# Reading the interface between a minibinder and a cyclic nucleotide-binding protein

The target was a cyclic nucleotide-binding domain-containing protein from Verrucomicrobiota: MSFSTPKLPAVGIVANLSDEDRDTLSSYGTFHLAPVGAVLIEQGQSRGKLFFTLSGLMHARRVDEGNDILLGKIESGEWVGEIDLFDPSSAVCSVVAVEPSQYWEITREDLEDFLNNYNAAGIMLMIGLATTLSQRIRGITAKLAEQADINKFRDMTVDFE

The starting design was a 63-residue minibinder: SMTIEEKIEALEDNDKQLSEFRKKARESLKRIDAGDDALLHLELLEKQLRRLRKIIKKIRKVI

The predicted pose of the binder on its target:
Amino acid sequence: MSFSTPKLPAVGIVANLSDEDRDTLSSYGTFHLAPVGAVLIEQGQSRGKLFFTLSGLMHARRVDEGNDILLGKIESGEWVGEIDLFDPSSAVCSVVAVEPSQYWEITREDLEDFLNNYNAAGIMLMIGLATTLSQRIRGITAKLAEQADINKFRDMTVDFE
Amino acid sequence: SMTIEEKIEALEDNDKQLSEFRKKARESLKRIDAGDDALLHLELLEKQLRRLRKIIKKIRKVI
């Protein structure tokens, strides 16, 4: 069975882009196959790309003093590195394929080119990114509220739906 | 449905609310002499808020 022509689905930071804009964004990146053991992100290395997982399964793992710690699983439909791309830092963990996987990737440079050439789509993409980051921050605040006894403040959050 | 400007304003309001939460969390954790785990979560929150603010600024520059 030959591989079908892959497409970026309307998931995550691209959920609100039109089909045309998503296809255009897709053309600024590249599709790849990752065999078991392929390393998409290496702990400690500079990050300059983001990834979308089309199929398969990956693990986020960190090695501390010889201890290999599973930090999380990355499944089909999930984005990786989208938050850190515009404020790069060293990777805190490795991302390794544990099943045969298919993914799409784009470099920071190519994404910036897309944003410069497609202003309206770029704004929608950046809003999607900010929305995703806001949701992640709310998860952190829930943890901190438990530890800091600030339960009343959580009732004032904004709904982005 | 929300317009693009309305979405951006909602993000800016959310950034303001989360920044106020951060200030209260820092004061409260300092008051209770919080442990390392709580301080790591606070540091993560502060880092992510700086990133959110940068993204919102980039959006505003394009408009």
């Amino acid at each position: 069975m030959s591989f079908s022509t892959p497409k970026l689905p309307a998931v995550g930071i691209v959920a609100n882009l039109s089909d045309e804009d998503r296809d255009t964004l897709s053309s600024y990146g590249t599709f790849h196959l990752a065999p078991v053991g392929a390393v998409l992100i290496e702990q400690g290395q500079s990050r300059g790309k983001l990834f979308f997982t089309l199929s398969g399964l990956m693990h986020a793992r960190r090695v501390d003093e010889g201890n290999d710690i599973l930090l999380g699983k990355i499944e089909s439909g999930e984005w990786v590195g989208e938050i850190d791309l515009f404020d790069p830092s060293s990777a805190v963990c490795s991302v390794v394929a544990v099943e045969p996987s298919q993914y799409w990737e784009i470099t920071r440079e190519d994404l910036e080119d897309f944003l410069n050439n497609y202003n309206a789509a770029g704004i929608m993409l950046m809003i999607g990114l900010a929305t995703t980051l806001s949701q992640r921050i709310r998860g952190i605040t829930a943890k901190l509220a438990e530890q800091a006894d600030i339960n009343k403040f959580r009732d004032m959050t904004v709904d982005f739906e | 449905s929300m317009t693009i400007e309305e979405k951006i304003e909602a993000l800016e309001d959310n950034d303001k609310q989360l920044s106020e939460f951060r200030k209260k969390a820092r004061e409260s954790l300092k008051r209770i002499d919080a442990g390392d785990d709580a301080l790591l979560h606070l540091e993560l929150l502060e880092k992510q808020l700086r990133r959110l603010r940068k993204i919102i600024k980039k959006i505003r520059k394009v408009i």

Nothing here was measured; every structure and outcome was computed.

The binder's two helices lay along a helical stretch of the target running roughly from I123 to A148. Binder L18, L49 and L52 gathered around target I137 in the middle, with binder I55 and I59 near target M126 toward one end and binder F21 and L45 near target L144 toward the other. Binder R51 reached an acidic target loop carrying D84 and D87.

Each mutant was made from the best design so far, called the template, which at first was the starting design. Mutations always refer to the binder.

## The polar contacts

It would seem from the prediction that A38L+L44M+R51E left affinity for the target lower. In the template, binder A38 touched target Q147, binder L44 rested on target I140, and binder R51 formed salt bridges with target D84 and D87. The mutant could not be placed reliably, so its contacts were unknown. Glutamate facing aspartates would plausibly be repelled, but that mutation was not tested alone.

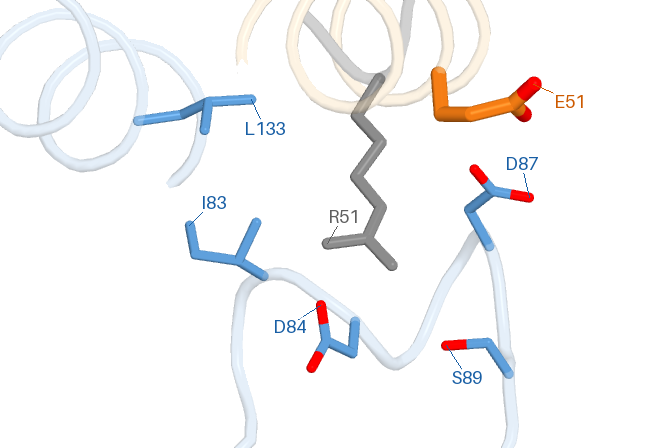
R51E overlaid on the template's pose near target D84 and D87, with the old side chain gray, the new one orange and target residues blue. Each close-up shows one of several predicted models, with close polar atoms joined by dashes; the description keeps to bonds found in a majority of the models.

In the N14R+A25L+D37E mutant, the binder's predicted hold on the target was weaker. Binder N14 had hydrogen-bonded to target S134 and R138, binder A25 had grazed target I150, and binder D37 had hydrogen-bonded to target Q147. No dependable pose emerged. An arginine beside target R138 might exchange hydrogen bonds for repulsion, although the other mutations could also have contributed.

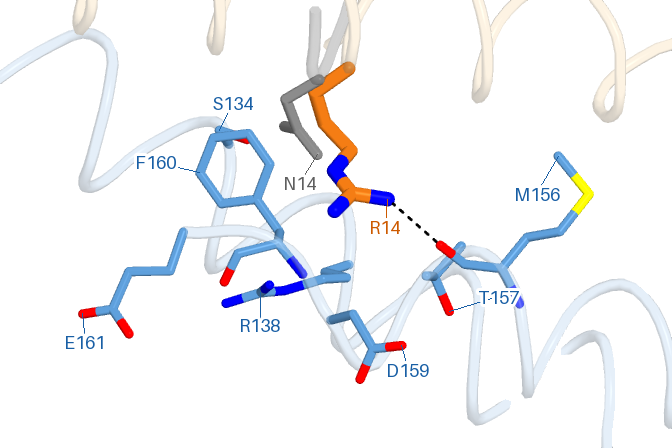
N14R beside target S134, R138 and F160.

## The patch from M126 to A130

Binding-wise, the I55L mutant was predicted to be about unchanged. Leucine kept the isoleucine's contacts with target L129 and A130 but lost M126, and some distant packing on target I150 and F160 also went. A differently branched aliphatic side chain of equal size apparently sufficed, and the template stayed as it was.

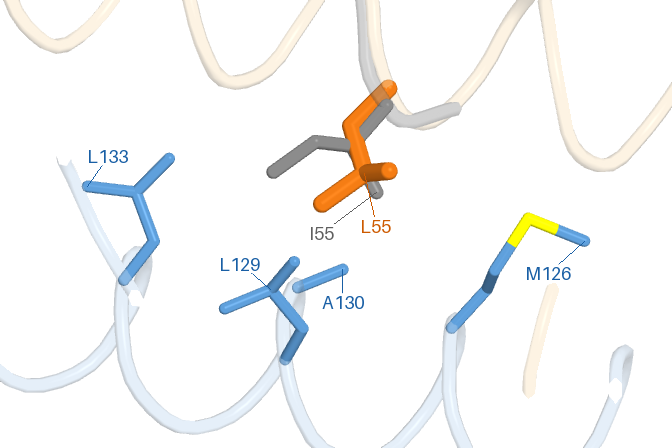
I55L among target M126, L129, A130 and L133.

It would seem that I55Y left computed affinity far lower. The mutant had no trustworthy pose to inspect. Since leucine was tolerated here, a reasonable inference is that the space against target M126, L129 and A130 could not accommodate a large ring with a polar tip.

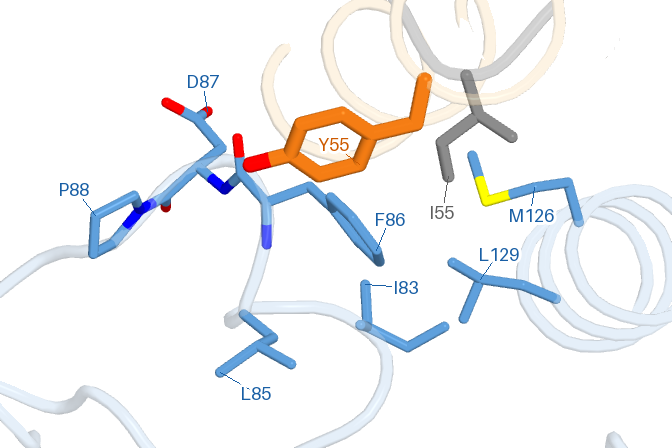
I55Y overlaid on the template's pose near target F86, D87, M126 and L129.

In the K7P mutant, the modelled hold on the target was weaker. Binder K7 had lain against target I127, as the long hydrocarbon stem of lysine allows. Proline lacks both that reach and the backbone NH used in helical hydrogen bonds. Either could have mattered, but the mutant's placement was too uncertain to tell.

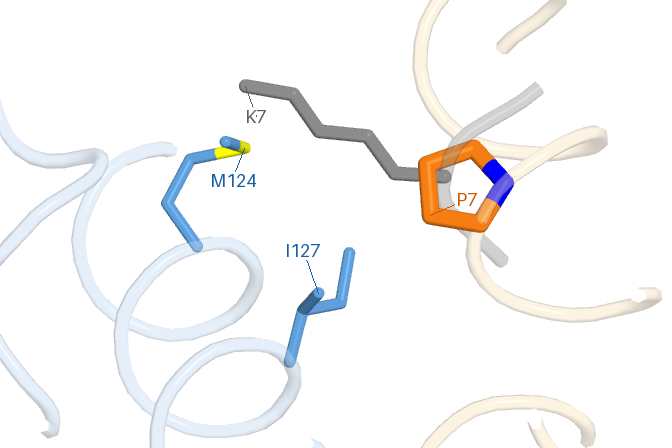
K7P beside target M124 and I127.

## Along the target's helical face

Binding-wise, I8Y+A38M+L49M was predicted to be impaired. The original binder residues had touched target I127, Q147 and I137, respectively. Each replacement was bulkier or longer, so crowding was possible, but with no reliable pose the loss could not be traced to any one.

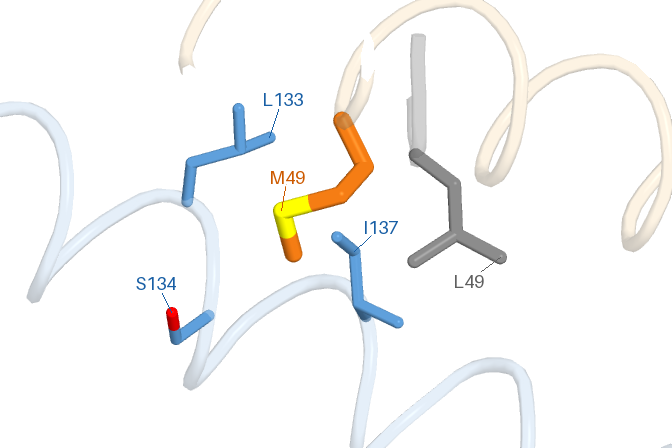
L49M overlaid on the template's pose near target L133, S134 and I137.

The L29Y mutation appeared to leave predicted affinity lower. Binder L29 had rested on target A148 at the end of the helical stretch. The mutant's position was unresolved, though a broad, rigid ring may fit that small contact less well than leucine.

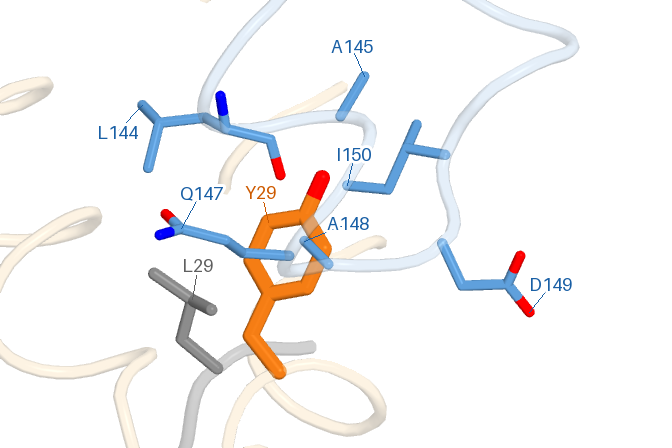
L29Y overlaid on the template's pose near target L144, Q147 and A148.

With A10G+A38V+L45I, the binder's computed hold was weaker. Binder A10 had touched target F160, binder A38 had met target Q147, and binder L45 had covered target T141 and L144. No convincing complex was obtained. Glycine and the beta-branched valine and isoleucine all favor helices less than the residues they replaced, which offered one possible explanation.

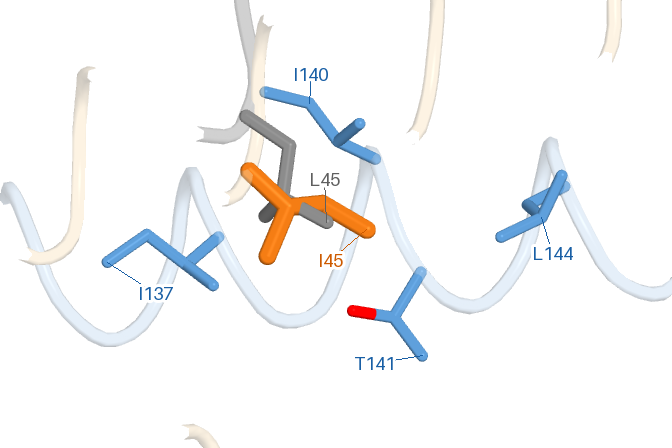
L45I among target I137, I140, T141 and L144.

For L44I+R51H+I59Y, predicted binding was impaired. Binder L44 had contacted target I140, and binder I59 had contacted target M126 and I127; the new contacts could not be established. Histidine, short and mostly neutral, would probably not maintain the arginine's salt bridges to target D84 and D87, but its effect was not isolated.

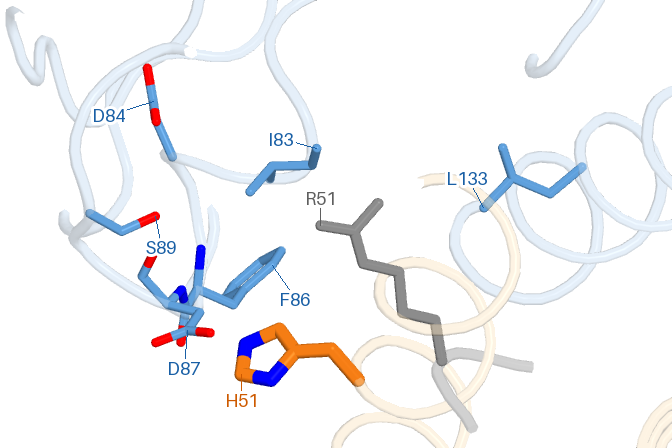
R51H beside target D84, F86 and D87.

It would seem that K7F+L11F+F21I left modelled affinity far lower. Binder K7 and L11 had shared target I127, while the ring of binder F21 had spread across target T141, L144, A145, I150 and F153. The mutant lacked a credible pose. Added bulk at one end, lost coverage at the other, or both could have been responsible.

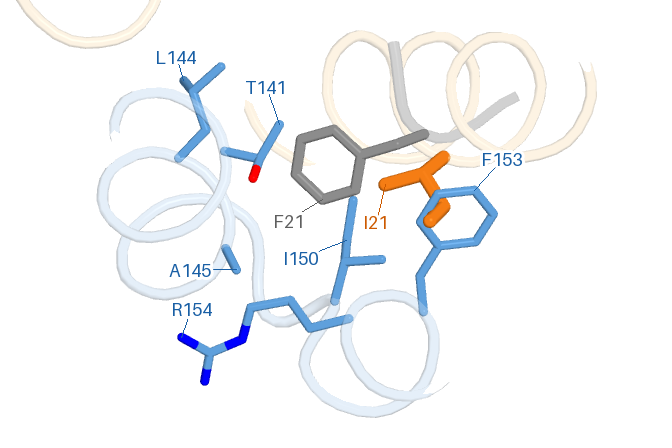
F21I overlaid on the template's pose near target T141, L144, A145, I150 and F153.

In the K7N mutant, the expected hold on the target was weaker. Its placement was uncertain, as with proline, so a proline-specific backbone problem could not explain both results. Both replacements are shorter than lysine and less suited to a helix interior, suggesting that reach toward target I127 or helix stability mattered.

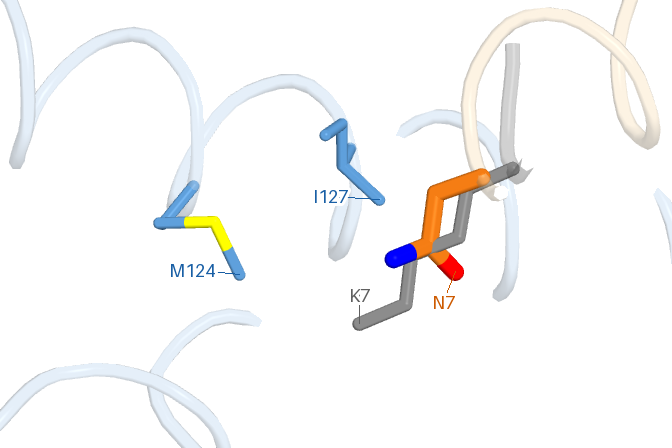
K7N beside target M124 and I127.

## The center, around L133 and I137

Binding-wise, the L52Y mutant was predicted to be greatly improved, and it became the template. Tyrosine retained the leucine's contacts with target A130, L133 and I137. Elsewhere, binder S28 lost its packing on target I150, and binder R51 came near the like-charged target R47, neither an obvious benefit. The ring may have filled the central space more completely, but the contacts alone did not explain the gain.

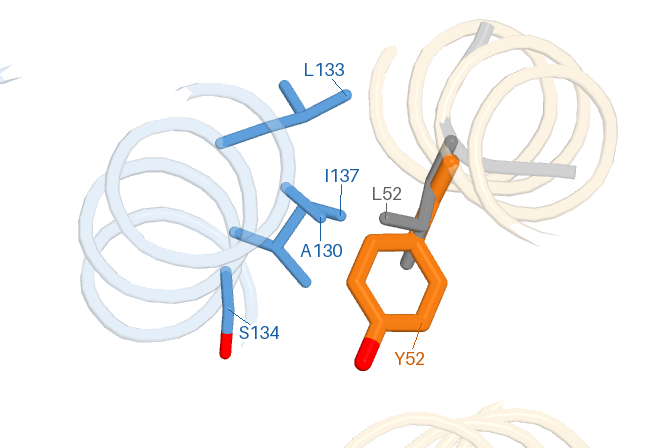
L52Y against target A130, L133, S134 and I137.

On this new template, Q48K seemed to leave predicted affinity far lower. Lysine kept the glutamine's contacts with target L133 and I137 and added target I83 and I140, while binder L44 lost its contact with I140. Burying a positive charge among hydrophobic side chains may have cost more than the extra packing returned.

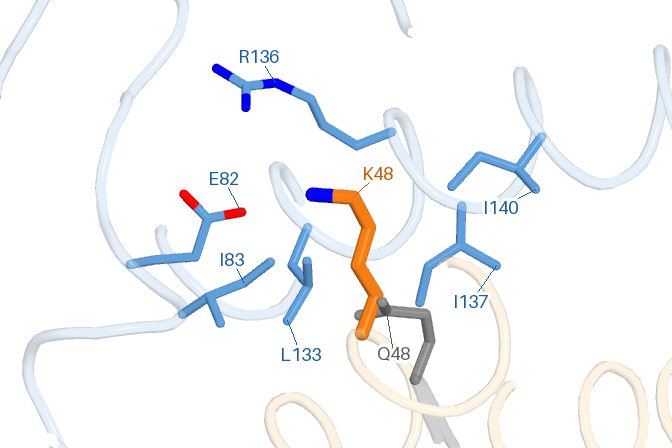
Q48K among target I83, L133, R136, I137 and I140.

## The stretch from I137 to A148

In the L29W mutant, the binder's computed hold was much weaker. Unlike leucine on target A148, tryptophan found no consistent partner, and binder M2, K7 and L11 lost contact with target F160. Together with L29Y, this suggested that large aromatic rings suited the position poorly.

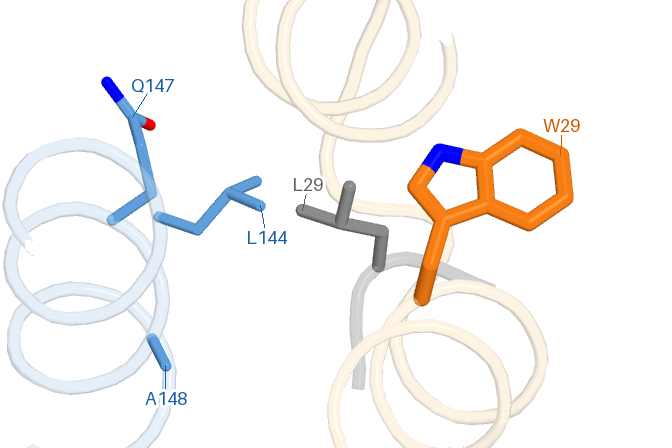
L29W near target L144, Q147 and A148.

For L42I, modelled binding was severely impaired. Binder L42 had leaned on target L144 in the template, whereas the mutant could not be positioned with confidence. Moving the branch point next to the backbone may have disturbed the helix or its packing, even with size unchanged.

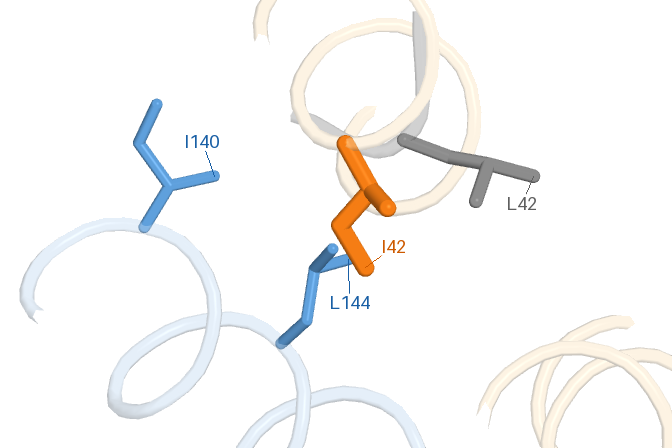
L42I overlaid on the template's pose near target I140 and L144.

It would seem that L18A left predicted affinity far lower. Leucine had packed against target I137, but alanine only brushed target A130 and S134, and the binder adopted a different pose. The larger side chain probably helped to keep the binder in register.

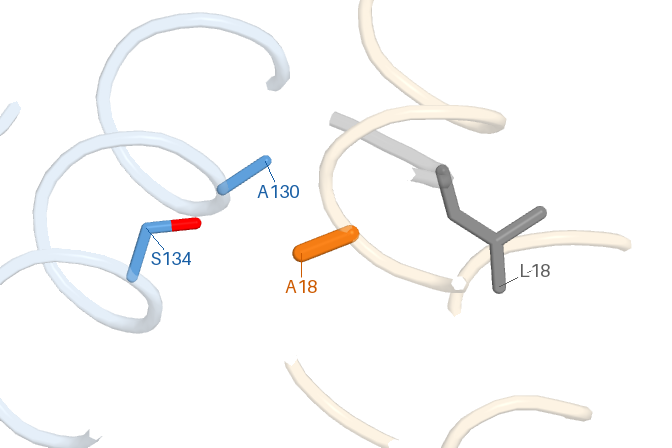
L18A near target A130 and S134, with the template binder overlaid on the mutant's pose.

## The rim near M126

In the K58L mutant, the predicted hold was about unchanged, and the template was kept. Lysine had touched target F86 and M126, while leucine retained only M126. Binder M2, A10 and L11 also lost target F160, suggesting that these contacts with the target's tail contributed little.

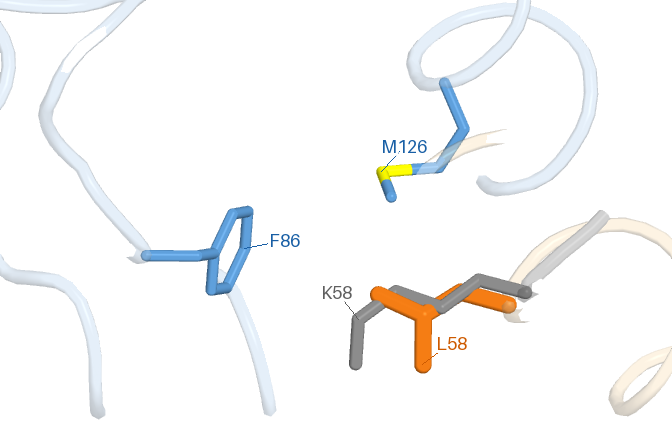
K58L beside target F86 and M126.

Binding-wise, D37E+K58R+V62A was predicted to be improved, and it became the template. Binder R58 kept target M126, lost F86 and formed a salt bridge with target E112. Binder A62 still touched target I123, and a backbone hydrogen bond to target N119 replaced the valine's packing there. Binder E37 lost the aspartate's hydrogen bond to target Q147 and only skimmed it. The new polar contacts were plausible contributors, but no single mutation could be credited.

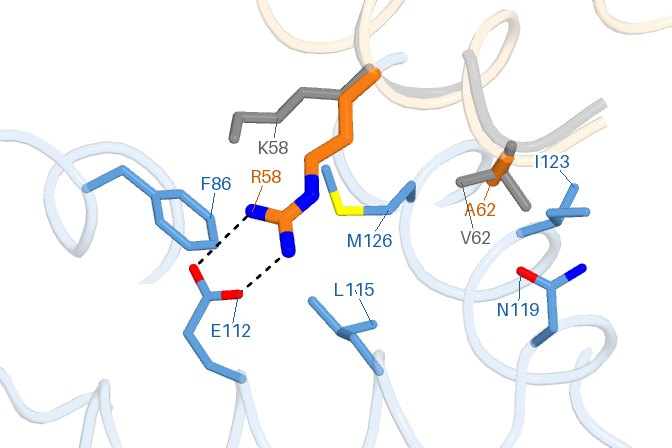
K58R and V62A near target E112, N119, I123 and M126.

## What this target wants from a binder

The best design carried D37E+L52Y+K58R+V62A and had a confidently modelled interface, with predicted binding far better than at the start: SMTIEEKIEALEDNDKQLSEFRKKARESLKRIDAGDEALLHLELLEKQLRRYRKIIKRIRKAI

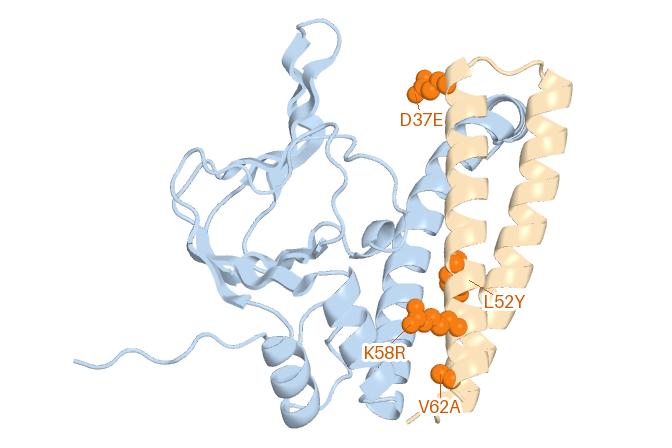
The whole final complex, with the target pale blue, the binder pale orange and side chains that differ from the start as orange spheres.

The predictions favored a continuous hydrophobic face along the target's helix. Its center was binder Y52, lying on target A130, L133, S134 and I137, supported by leucine at binder position 18 and neutral glutamine at 48. Leucine was preferred at binder positions 29 and 42, and either isoleucine or leucine served at 55. Binder L11, F21, L45, L49 and I59 extended the packing, although they were only mutated in combinations.

Around that face, the favored design matched polar partners: binder K47 with target D87, binder R51 with target D84 and D87, binder R58 with target E112, and binder N14 with target S134 and R138. Their individual worth remained an inference.

The predictions argued against large aromatics at binder positions 29 and 55, lysine at 48, alanine at 18, isoleucine at 42, and proline or asparagine in place of K7. Bulk depended on its setting: tyrosine was strongly favored at 52 and strongly disfavored one helical turn away, at 55.